Designing a Nanobody Against an Arginine-Rich Macro Domain Surface

How does a binder hold a surface that is greasy in one place and strongly positive in the next? That is the problem posed by this target, the macro domain-containing protein from Sutterella. One helix presents Arg37, Arg41 and Arg45, then Leu48, Ala49 and Ile52. The loops beside it add Arg27 and Arg124, the flexible glycines Gly31 to Gly33, and hydrophobic Leu30, Val82 and Ile122. A good partner must offer negative charge and hydrophobic bulk, each in its proper place.

Every structure here is computed, and so is every binding effect: these are predictions, not measurements.

Target sequence: MQPCAISVIKGDITTLDVDAIINSANRSLLGGGGVDRAIHRAAGRELLAECIELCGCPVGESRLTKGYALPARHVIHTVGPVWLGGASDEVETLRRAVTSALDIARDMKFETVACCCISRGIHRFPVDLAAKTTLEAMLAHDFAGRVTVCAYTDEDLEAYKALLPQ

The binder is a nanobody, numbered sequentially along the chain shown.

Starting nanobody: EVQLVESGGGVVQPGGSLRLSCAASGSIFEIFVMAWYRQAPGKQRELVALIRGDGFIYSADSVKGRFTISRVNAKDTVYLQMNSLRPEDTALYYCYMEAETENGEEEYWGQGTLVTVSS

In the starting model, the binder's Glu30, Asp54, Glu100 and Glu107 form salt bridges with the target's Arg37, Arg41, Arg124 and Arg27. Binder Phe32 rests on Gly32, Gly33 and Ile122, while Val33, Leu47, Leu50, Phe56 and Tyr58 cover the helix and Leu30. Arg52 hydrogen-bonds to His40, and Glu98 and Glu105 reach Asn26. This design is the first incumbent; each mutant is compared with the incumbent of its moment.

1. Does L50V/Y96L make this binder a better binder? Prediction: no, it's no different. Residue 50, in CDR2, touches the target's Leu30 and Leu48 as leucine but only Leu30 as valine. Residue 96, in CDR3, stays at the fringe near Ser28 and Leu30 either way. Asp54 loses its salt bridge with Arg41, and Glu105 trades Asn26 for Ile122. Valine is smaller but still hydrophobic, which probably suits Leu30 well enough. The incumbent stays.

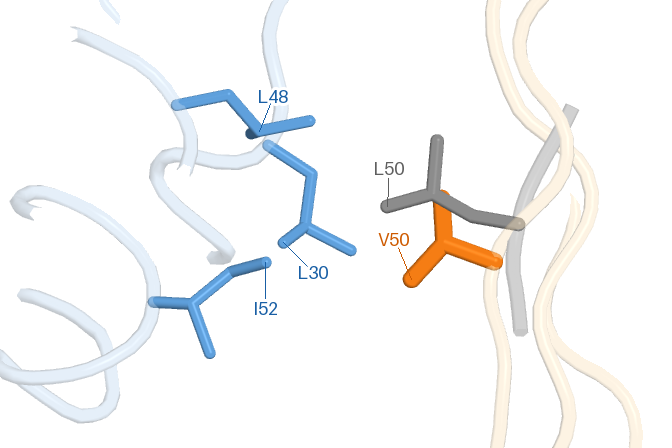
L50V beside the target's Leu30, Leu48 and Ile52, with the old side chain in gray, the new one in orange and the target's residues in blue. In every panel, a dashed line is a polar contact in that particular model; a bond that most other predictions lack is treated as absent in the text.

2. If the binder carried F32D/Y96N, would its binding to the target get stronger? Prediction: no, it would weaken instead, and by a large margin. Phe32, in CDR1, covers Gly32, Gly33 and Ile122. Asp32 keeps only Gly32, though it gains a salt bridge with Arg37. Asn96 loses even the loose contact Tyr96 had, and Glu100 lets go of Arg124. A small charged side chain is probably a poor stand-in for an aromatic ring against Ile122, but the two mutations are not separated. The incumbent stays.

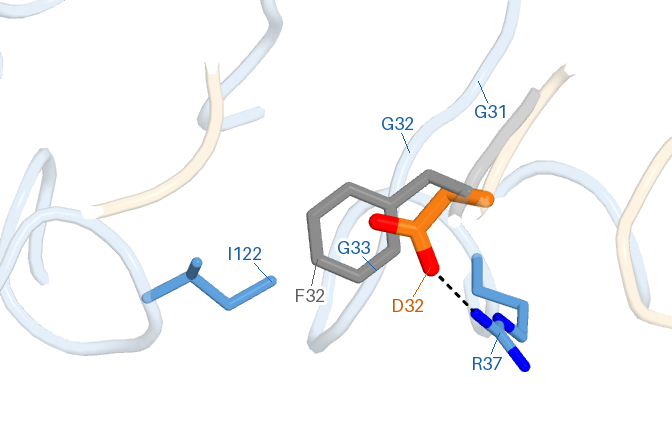
F32D beside the target's Gly31, Gly32, Gly33, Arg37 and Ile122.

3. Does the Y58W/E98I variant weaken or strengthen the association of the binder with the target? Prediction: strengthens it, plainly. Trp58, in CDR2, covers Ile52 as Tyr58 did. In CDR3, Glu98 gives up its hydrogen bonds to Asn26 and Ser28, and Ile98 sits loosely near Asn26, Ser28, Leu30 and Gly31. The backbone of Glu102 now hydrogen-bonds to Arg124, and Glu105 also reaches Ile122. The added hydrophobic character may help near Leu30 and Ile52, though the pair shares the credit. Trp58 and Ile98 are carried forward in the new incumbent.

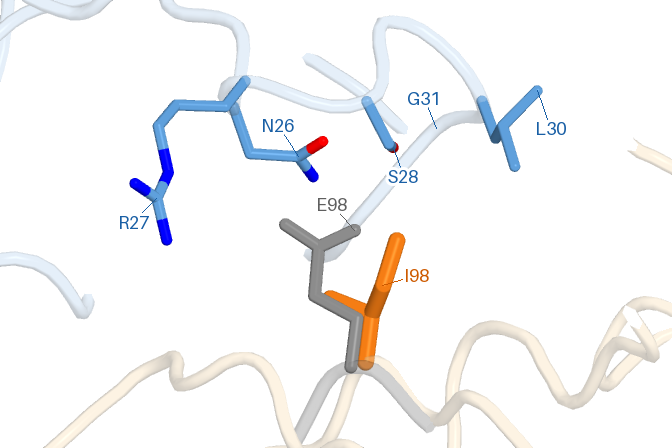
E98I beside the target's Asn26, Arg27, Ser28, Leu30 and Gly31.

4. Should I expect W58H/E100F to boost binding? Prediction: no, expect a decline. His58 still meets Ile52, and Phe100, in CDR3, still meets Ile122 as Glu100 did. What disappears is the backbone hydrogen bond from Glu102 to Arg124. Histidine is smaller and more polar than tryptophan, so it may cover Ile52 less well, but the mutant does not show which mutation does the harm. The incumbent stays.

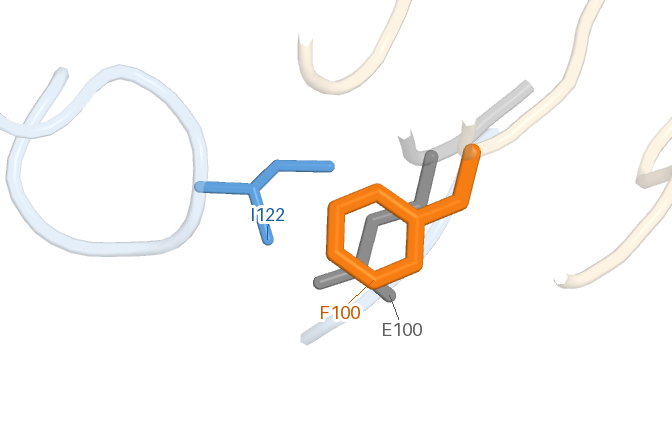
E100F beside the target's Ile122.

5. If you have time, could you check for me whether R52G/I98F gives the target a stronger partner than the running best? Prediction: no, a far weaker one. Arg52, in CDR2, hydrogen-bonds to His40 and lies along Leu48; Gly52 has no side chain to do either. Phe98 settles more firmly than Ile98, against Asn26, Gly31 and Gly32. Meanwhile Phe32 loses Ile122, and the Glu102 bond to Arg124 breaks. The contacts do not say which mutation is responsible. The incumbent stays.

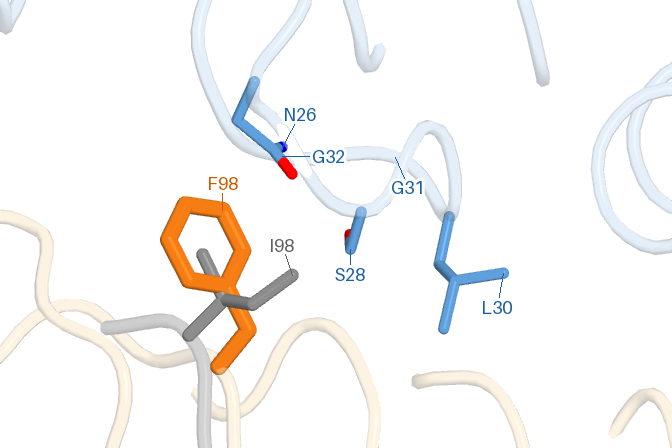
I98F beside the target's Asn26, Ser28, Leu30, Gly31 and Gly32.

6. Does F32Y/L50H/D54A/T101I make this binder a better binder? Prediction: no, a much worse one. The incumbent's Phe32 touches Gly32, Gly33, Arg37 and Ile122, and Leu50 touches Leu30 and Leu48. Asp54 has no lasting contact here, and Thr101, in CDR3, only skims Arg124. The mutant's placement on the target is too uncertain to read new contacts from. Polar histidine is probably unwelcome between two leucines, but four mutations arrive together. The incumbent stays.

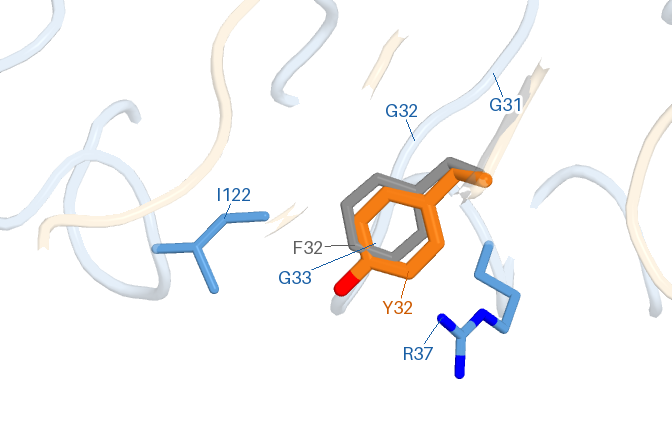
F32Y, laid onto the earlier design's pose, beside the target's Gly31, Gly32, Gly33, Arg37 and Ile122.

7. If the binder carried W58L/E105T, would its binding to the target get stronger? Prediction: no, it would weaken instead. Leu58 still covers Ile52. The larger change is in CDR3: Glu105 hydrogen-bonds to His123 and the backbone of Gly33, pairs backbone to backbone with Ile122, and touches Asn26. Thr105 keeps only Asn26. Glu106 gains a salt bridge with Arg27, while Arg52 loses His40. Threonine is shorter and uncharged, which probably explains part of the loss. The incumbent stays.

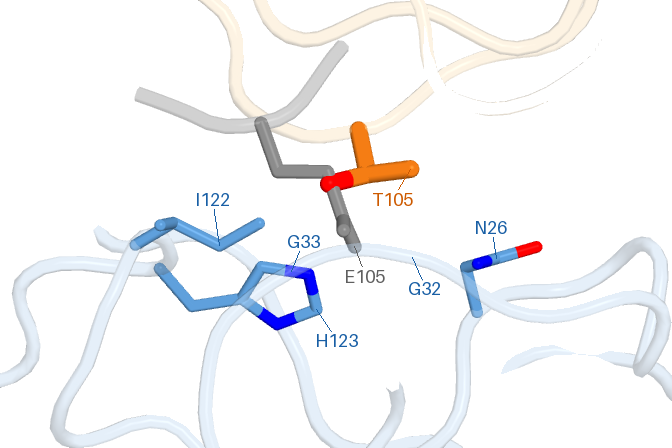
E105T beside the target's Asn26, Gly32, Gly33, Ile122 and His123.

8. Does the L50F/R52T/D54E/Y96E variant weaken or strengthen the association of the binder with the target? Prediction: weakens it, severely. Some contacts improve: Phe50 adds Ile52 to Leu30 and Leu48, and Glu54 forms a salt bridge with Arg41. Others go: Thr52 misses His40 and Leu48, Leu47 leaves Ile52, Glu100 leaves Ile122, and Glu96 grazes only Ser28. Phenylalanine's extra bulk may crowd Leu47 out, but no single mutation can be blamed. The incumbent stays.

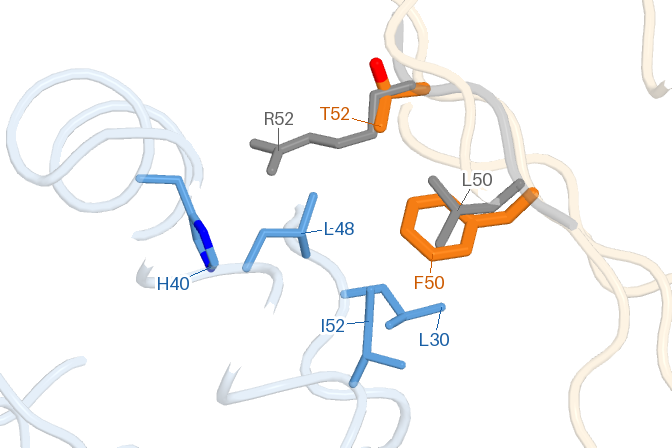
L50F and R52T beside the target's Leu30, His40, Leu48 and Ile52.

9. Should I expect L50R/F56Y/I57V/N103E to boost binding? Prediction: no, expect a steep decline. In the incumbent, Leu50 meets Leu30 and Leu48, and Phe56, also in CDR2, meets Arg45 and Leu48. Ile57 has no steady partner, and Asn103, in CDR3, lies loosely by Val82 and Arg124. The mutant cannot be placed reliably, so its own contacts stay unknown. A positive charge at 50 probably fits badly among leucines, though the other three mutations may contribute. The incumbent stays.

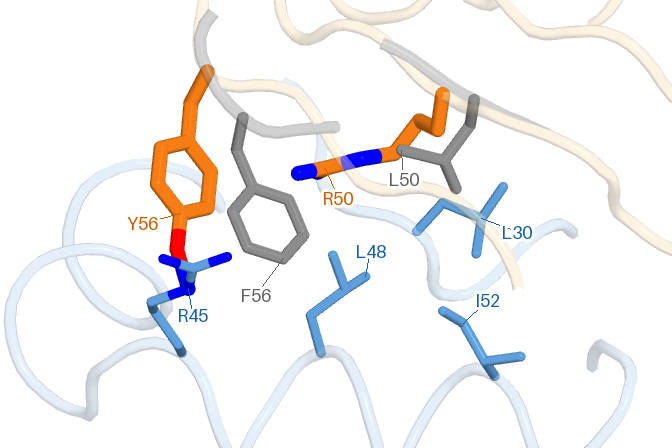
L50R and F56Y beside the target's Leu30, Arg45, Leu48 and Ile52.

10. If you have time, could you check for me whether F32R/W58S gives the target a stronger partner than the running best? Prediction: no, a far weaker one. Arg32 still rests on Gly32 and Gly33, but it loses Ile122 and brings its positive charge close to the target's Arg37. Ser58 only grazes Ile52, and Glu105 loses His123. Repulsion between like charges is a likely factor, as is the small serine; the mutant does not divide the blame. The incumbent stays.

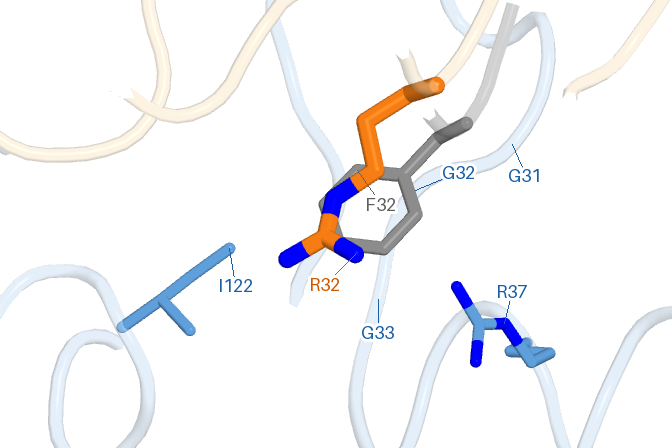
F32R beside the target's Gly31, Gly32, Gly33, Arg37 and Ile122.

11. Does E30Y/E107Q make this binder a better binder? Prediction: no, a much worse one. Glu30, in CDR1, holds Arg37 by a salt bridge, and Glu107, at the end of CDR3, holds Arg27. Tyr30 finds no steady contact, and Gln107 only brushes Arg27. The backbone bond from Glu102 to Arg124 goes too. Removing two negative charges that face arginines is the likely reason, with the share of each unknown. The incumbent stays.

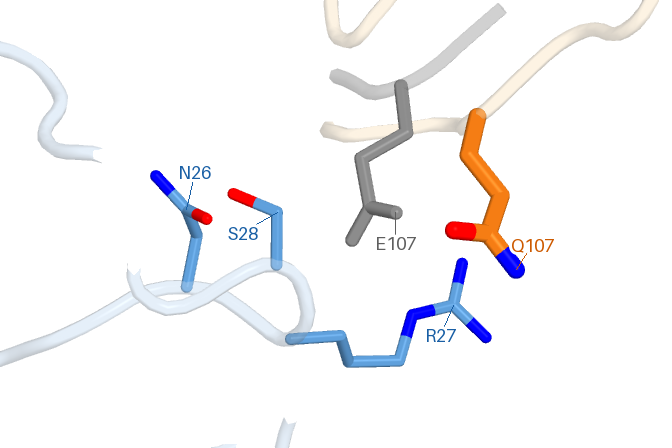
E107Q beside the target's Asn26, Arg27 and Ser28.

12. If the binder carried E100Y/N103R, would its binding to the target get stronger? Prediction: no, binding would stay about the same. Tyr100 covers Ile122 just as Glu100 does. Arg103 stays loosely placed near Val82 and Arg124, now also near Leu84. With the main contact kept and the other weak throughout, little change seems reasonable. The incumbent stays.

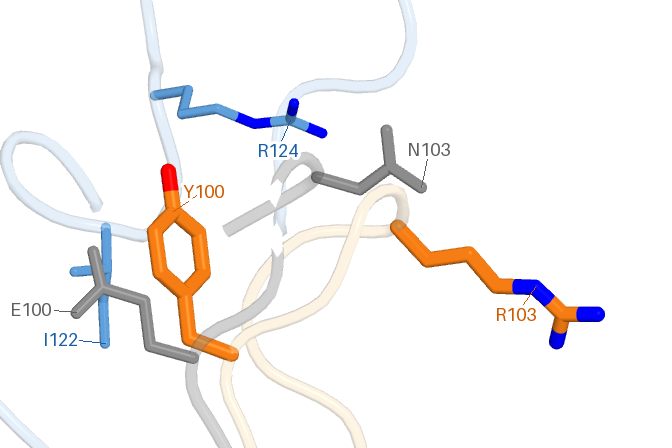
E100Y and N103R beside the target's Ile122 and Arg124.

13. Does the W58Y/N103G variant weaken or strengthen the association of the binder with the target? Prediction: does neither. Tyr58 covers Ile52 as Trp58 does, and Gly103 keeps the same slight contact with Val82 and Arg124 as Asn103. Either large aromatic side chain probably serves at 58. The incumbent stays.

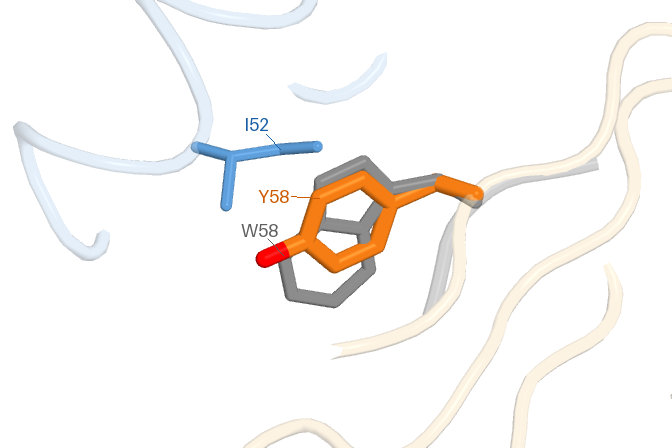
W58Y beside the target's Ile52.

14. Should I expect F32D/T101V to boost binding? Prediction: no, expect a decline. Asp32 rests on Gly32 and hydrogen-bonds to the backbone of Gly33, but gives up Arg37 and Ile122, which Phe32 touches. Val101 skims Arg124 as Thr101 does, and Glu105 loses His123. One new polar bond probably does not repay the lost aromatic cover, though T101V comes along with it. The incumbent stays.

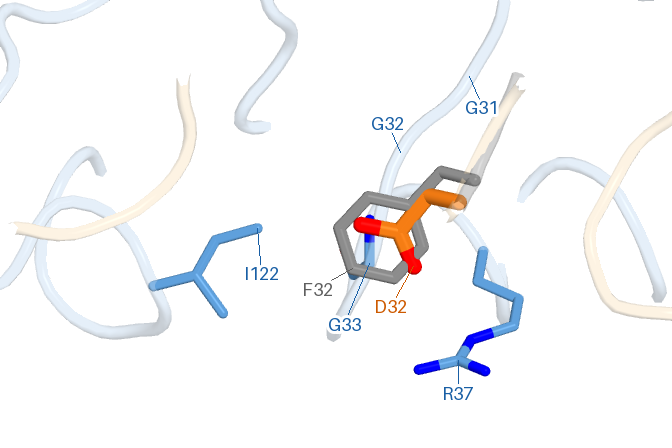
F32D beside the target's Gly31, Gly32, Gly33, Arg37 and Ile122.

15. If you have time, could you check for me whether F56I/E102G/N103G/G104L gives the target a stronger partner than the running best? Prediction: yes, a stronger partner. Ile56 keeps Arg45 but drops Leu48. In CDR3, Gly102 loses the backbone bond to Arg124, and the backbone of Gly103 takes it up. Gly104 only grazed Ile122 and Arg124; Leu104 sits firmly on Val82 and Arg124. A hydrophobic side chain where there was none probably helps beside Val82, though four mutations share the credit. All four are carried forward in the new incumbent.

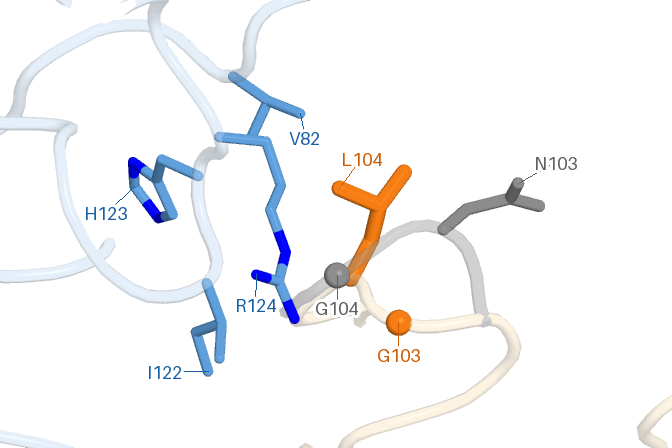
G104L and N103G beside the target's Val82, Ile122, His123 and Arg124.

16. Does F32W/E105D make this binder a better binder? Prediction: no, a worse one. Trp32 covers Gly32, Gly33 and Arg37 but misses Ile122. Asp105 keeps Ile122 yet loses Asn26, His123 and the hydrogen bond to the backbone of Gly33. Glu100 also loses its salt bridge with Arg124. Aspartate has the right charge but is shorter than glutamate, so it probably reaches less; the part played by Trp32 is unresolved. The incumbent stays.

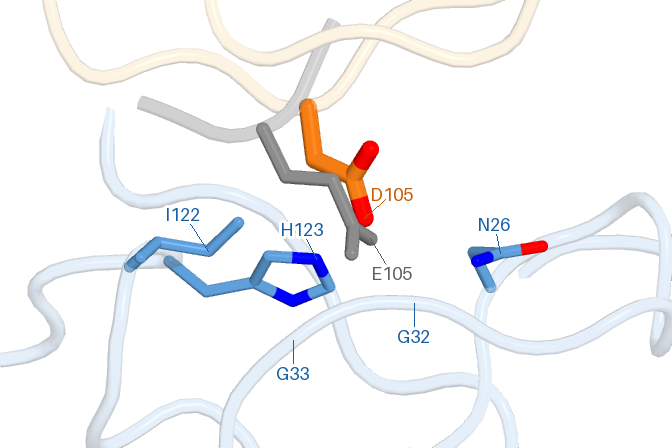
E105D beside the target's Asn26, Gly32, Gly33, Ile122 and His123.

17. If the binder carried R52N/L104Y, would its binding to the target get stronger? Prediction: yes, it would get stronger. Asn52 gives up the hydrogen bond to His40 and finds no steady replacement. Tyr104 covers the same Val82 and Arg124 as Leu104. Nearby, the backbone of Gly53 now hydrogen-bonds to Arg37, and Asp54 forms salt bridges with Arg37 and Arg41, while Glu105 loses some bonds to Ile122 and His123. Tyrosine's larger, aromatic side chain may suit this patch better, but the pair is untested apart. Asn52 and Tyr104 are carried forward in the new incumbent.

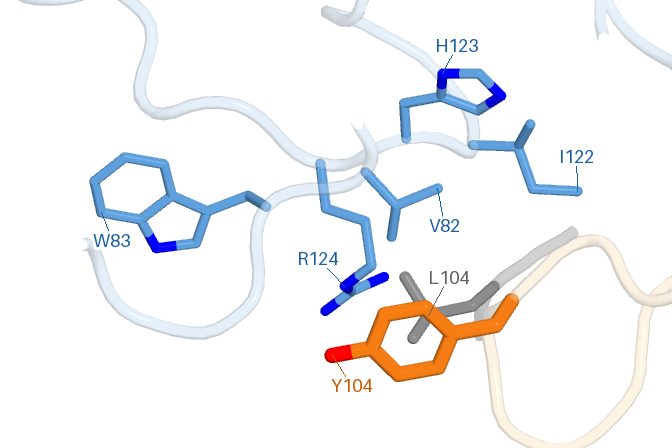
L104Y beside the target's Val82, Trp83, Ile122, His123 and Arg124.

18. Does the L50G/D54T variant weaken or strengthen the association of the binder with the target? Prediction: weakens it, severely. Gly50 has no side chain to meet Leu30. Thr54 still touches Arg37 and Arg41 but has no charge to pair with them. Trp58 shifts onto Leu30 and Leu48, and the Gly53 bond to Arg37 is lost. Missing hydrophobic cover and missing charge are both plausible causes, and they are not separated. The incumbent stays.

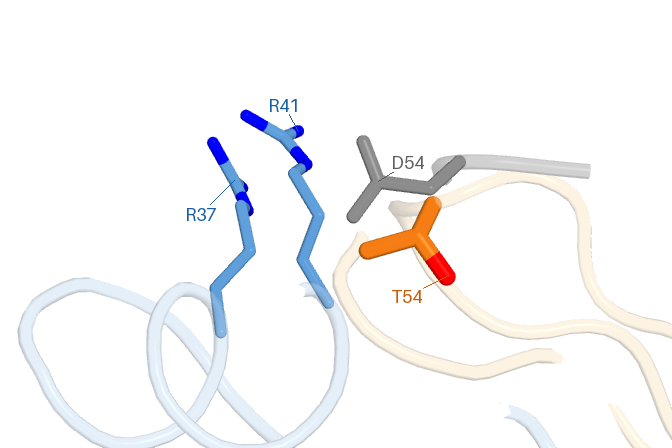
D54T beside the target's Arg37 and Arg41.

The best design overall is therefore the R52N/L104Y mutant, predicted to be far better than the starting nanobody. It also carries F56I, Y58W, E98I, E102G, N103G and, at 104, tyrosine in place of the original glycine.

Final nanobody: EVQLVESGGGVVQPGGSLRLSCAASGSIFEIFVMAWYRQAPGKQRELVALINGDGIIWSADSVKGRFTISRVNAKDTVYLQMNSLRPEDTALYYCYMIAETGGYEEEYWGQGTLVTVSS

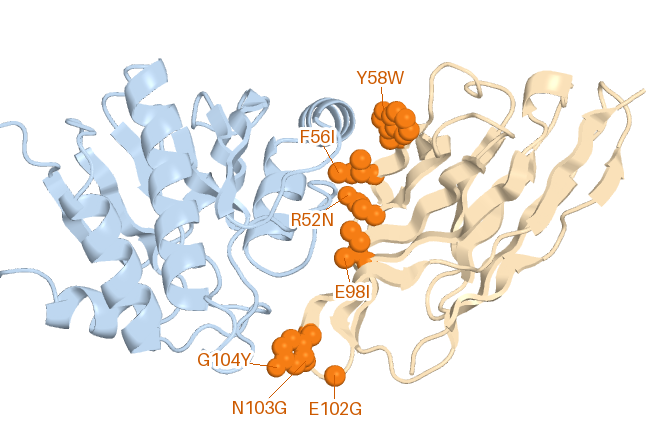
The whole final complex, with the target in pale blue, the binder in pale orange, and the side chains that differ from the start shown as orange spheres.

What does this target want from a binder? The predictions favor negative charge facing its arginines: Glu30 for Arg37, Glu107 for Arg27, and Asp54 for Arg37 and Arg41. Neutral replacements at these positions appear only in mutants predicted to be much weaker, always alongside other mutations. Glu105 deserves protection as well, since both the shorter aspartate and threonine accompany declines.

They also favor hydrophobic cover in set places. Phe32 is the safest choice over Gly32, Gly33 and Ile122: tyrosine, tryptophan, aspartate and arginine all come with losses. Position 50 wants a modest hydrophobic side chain; valine is tolerated, while glycine, histidine, arginine and bulky phenylalanine appear only in much weaker mutants. Position 58 wants a large aromatic, tryptophan or tyrosine, over Ile52. Position 104 rewards a side chain that covers Val82 and Arg124, with leucine and then tyrosine in the improving mutants.

Some positions leave more room. Position 100 accepts glutamate or tyrosine beside Ile122, and 103 accepts several residues. Position 52 is unsettled: asparagine belongs to an improvement, glycine and threonine to steep declines. What to avoid is clearer: positive charge at 32 or 50, and trading away a glutamate that holds an arginine. Because nearly every mutant combines mutations, these remain leanings to test one change at a time.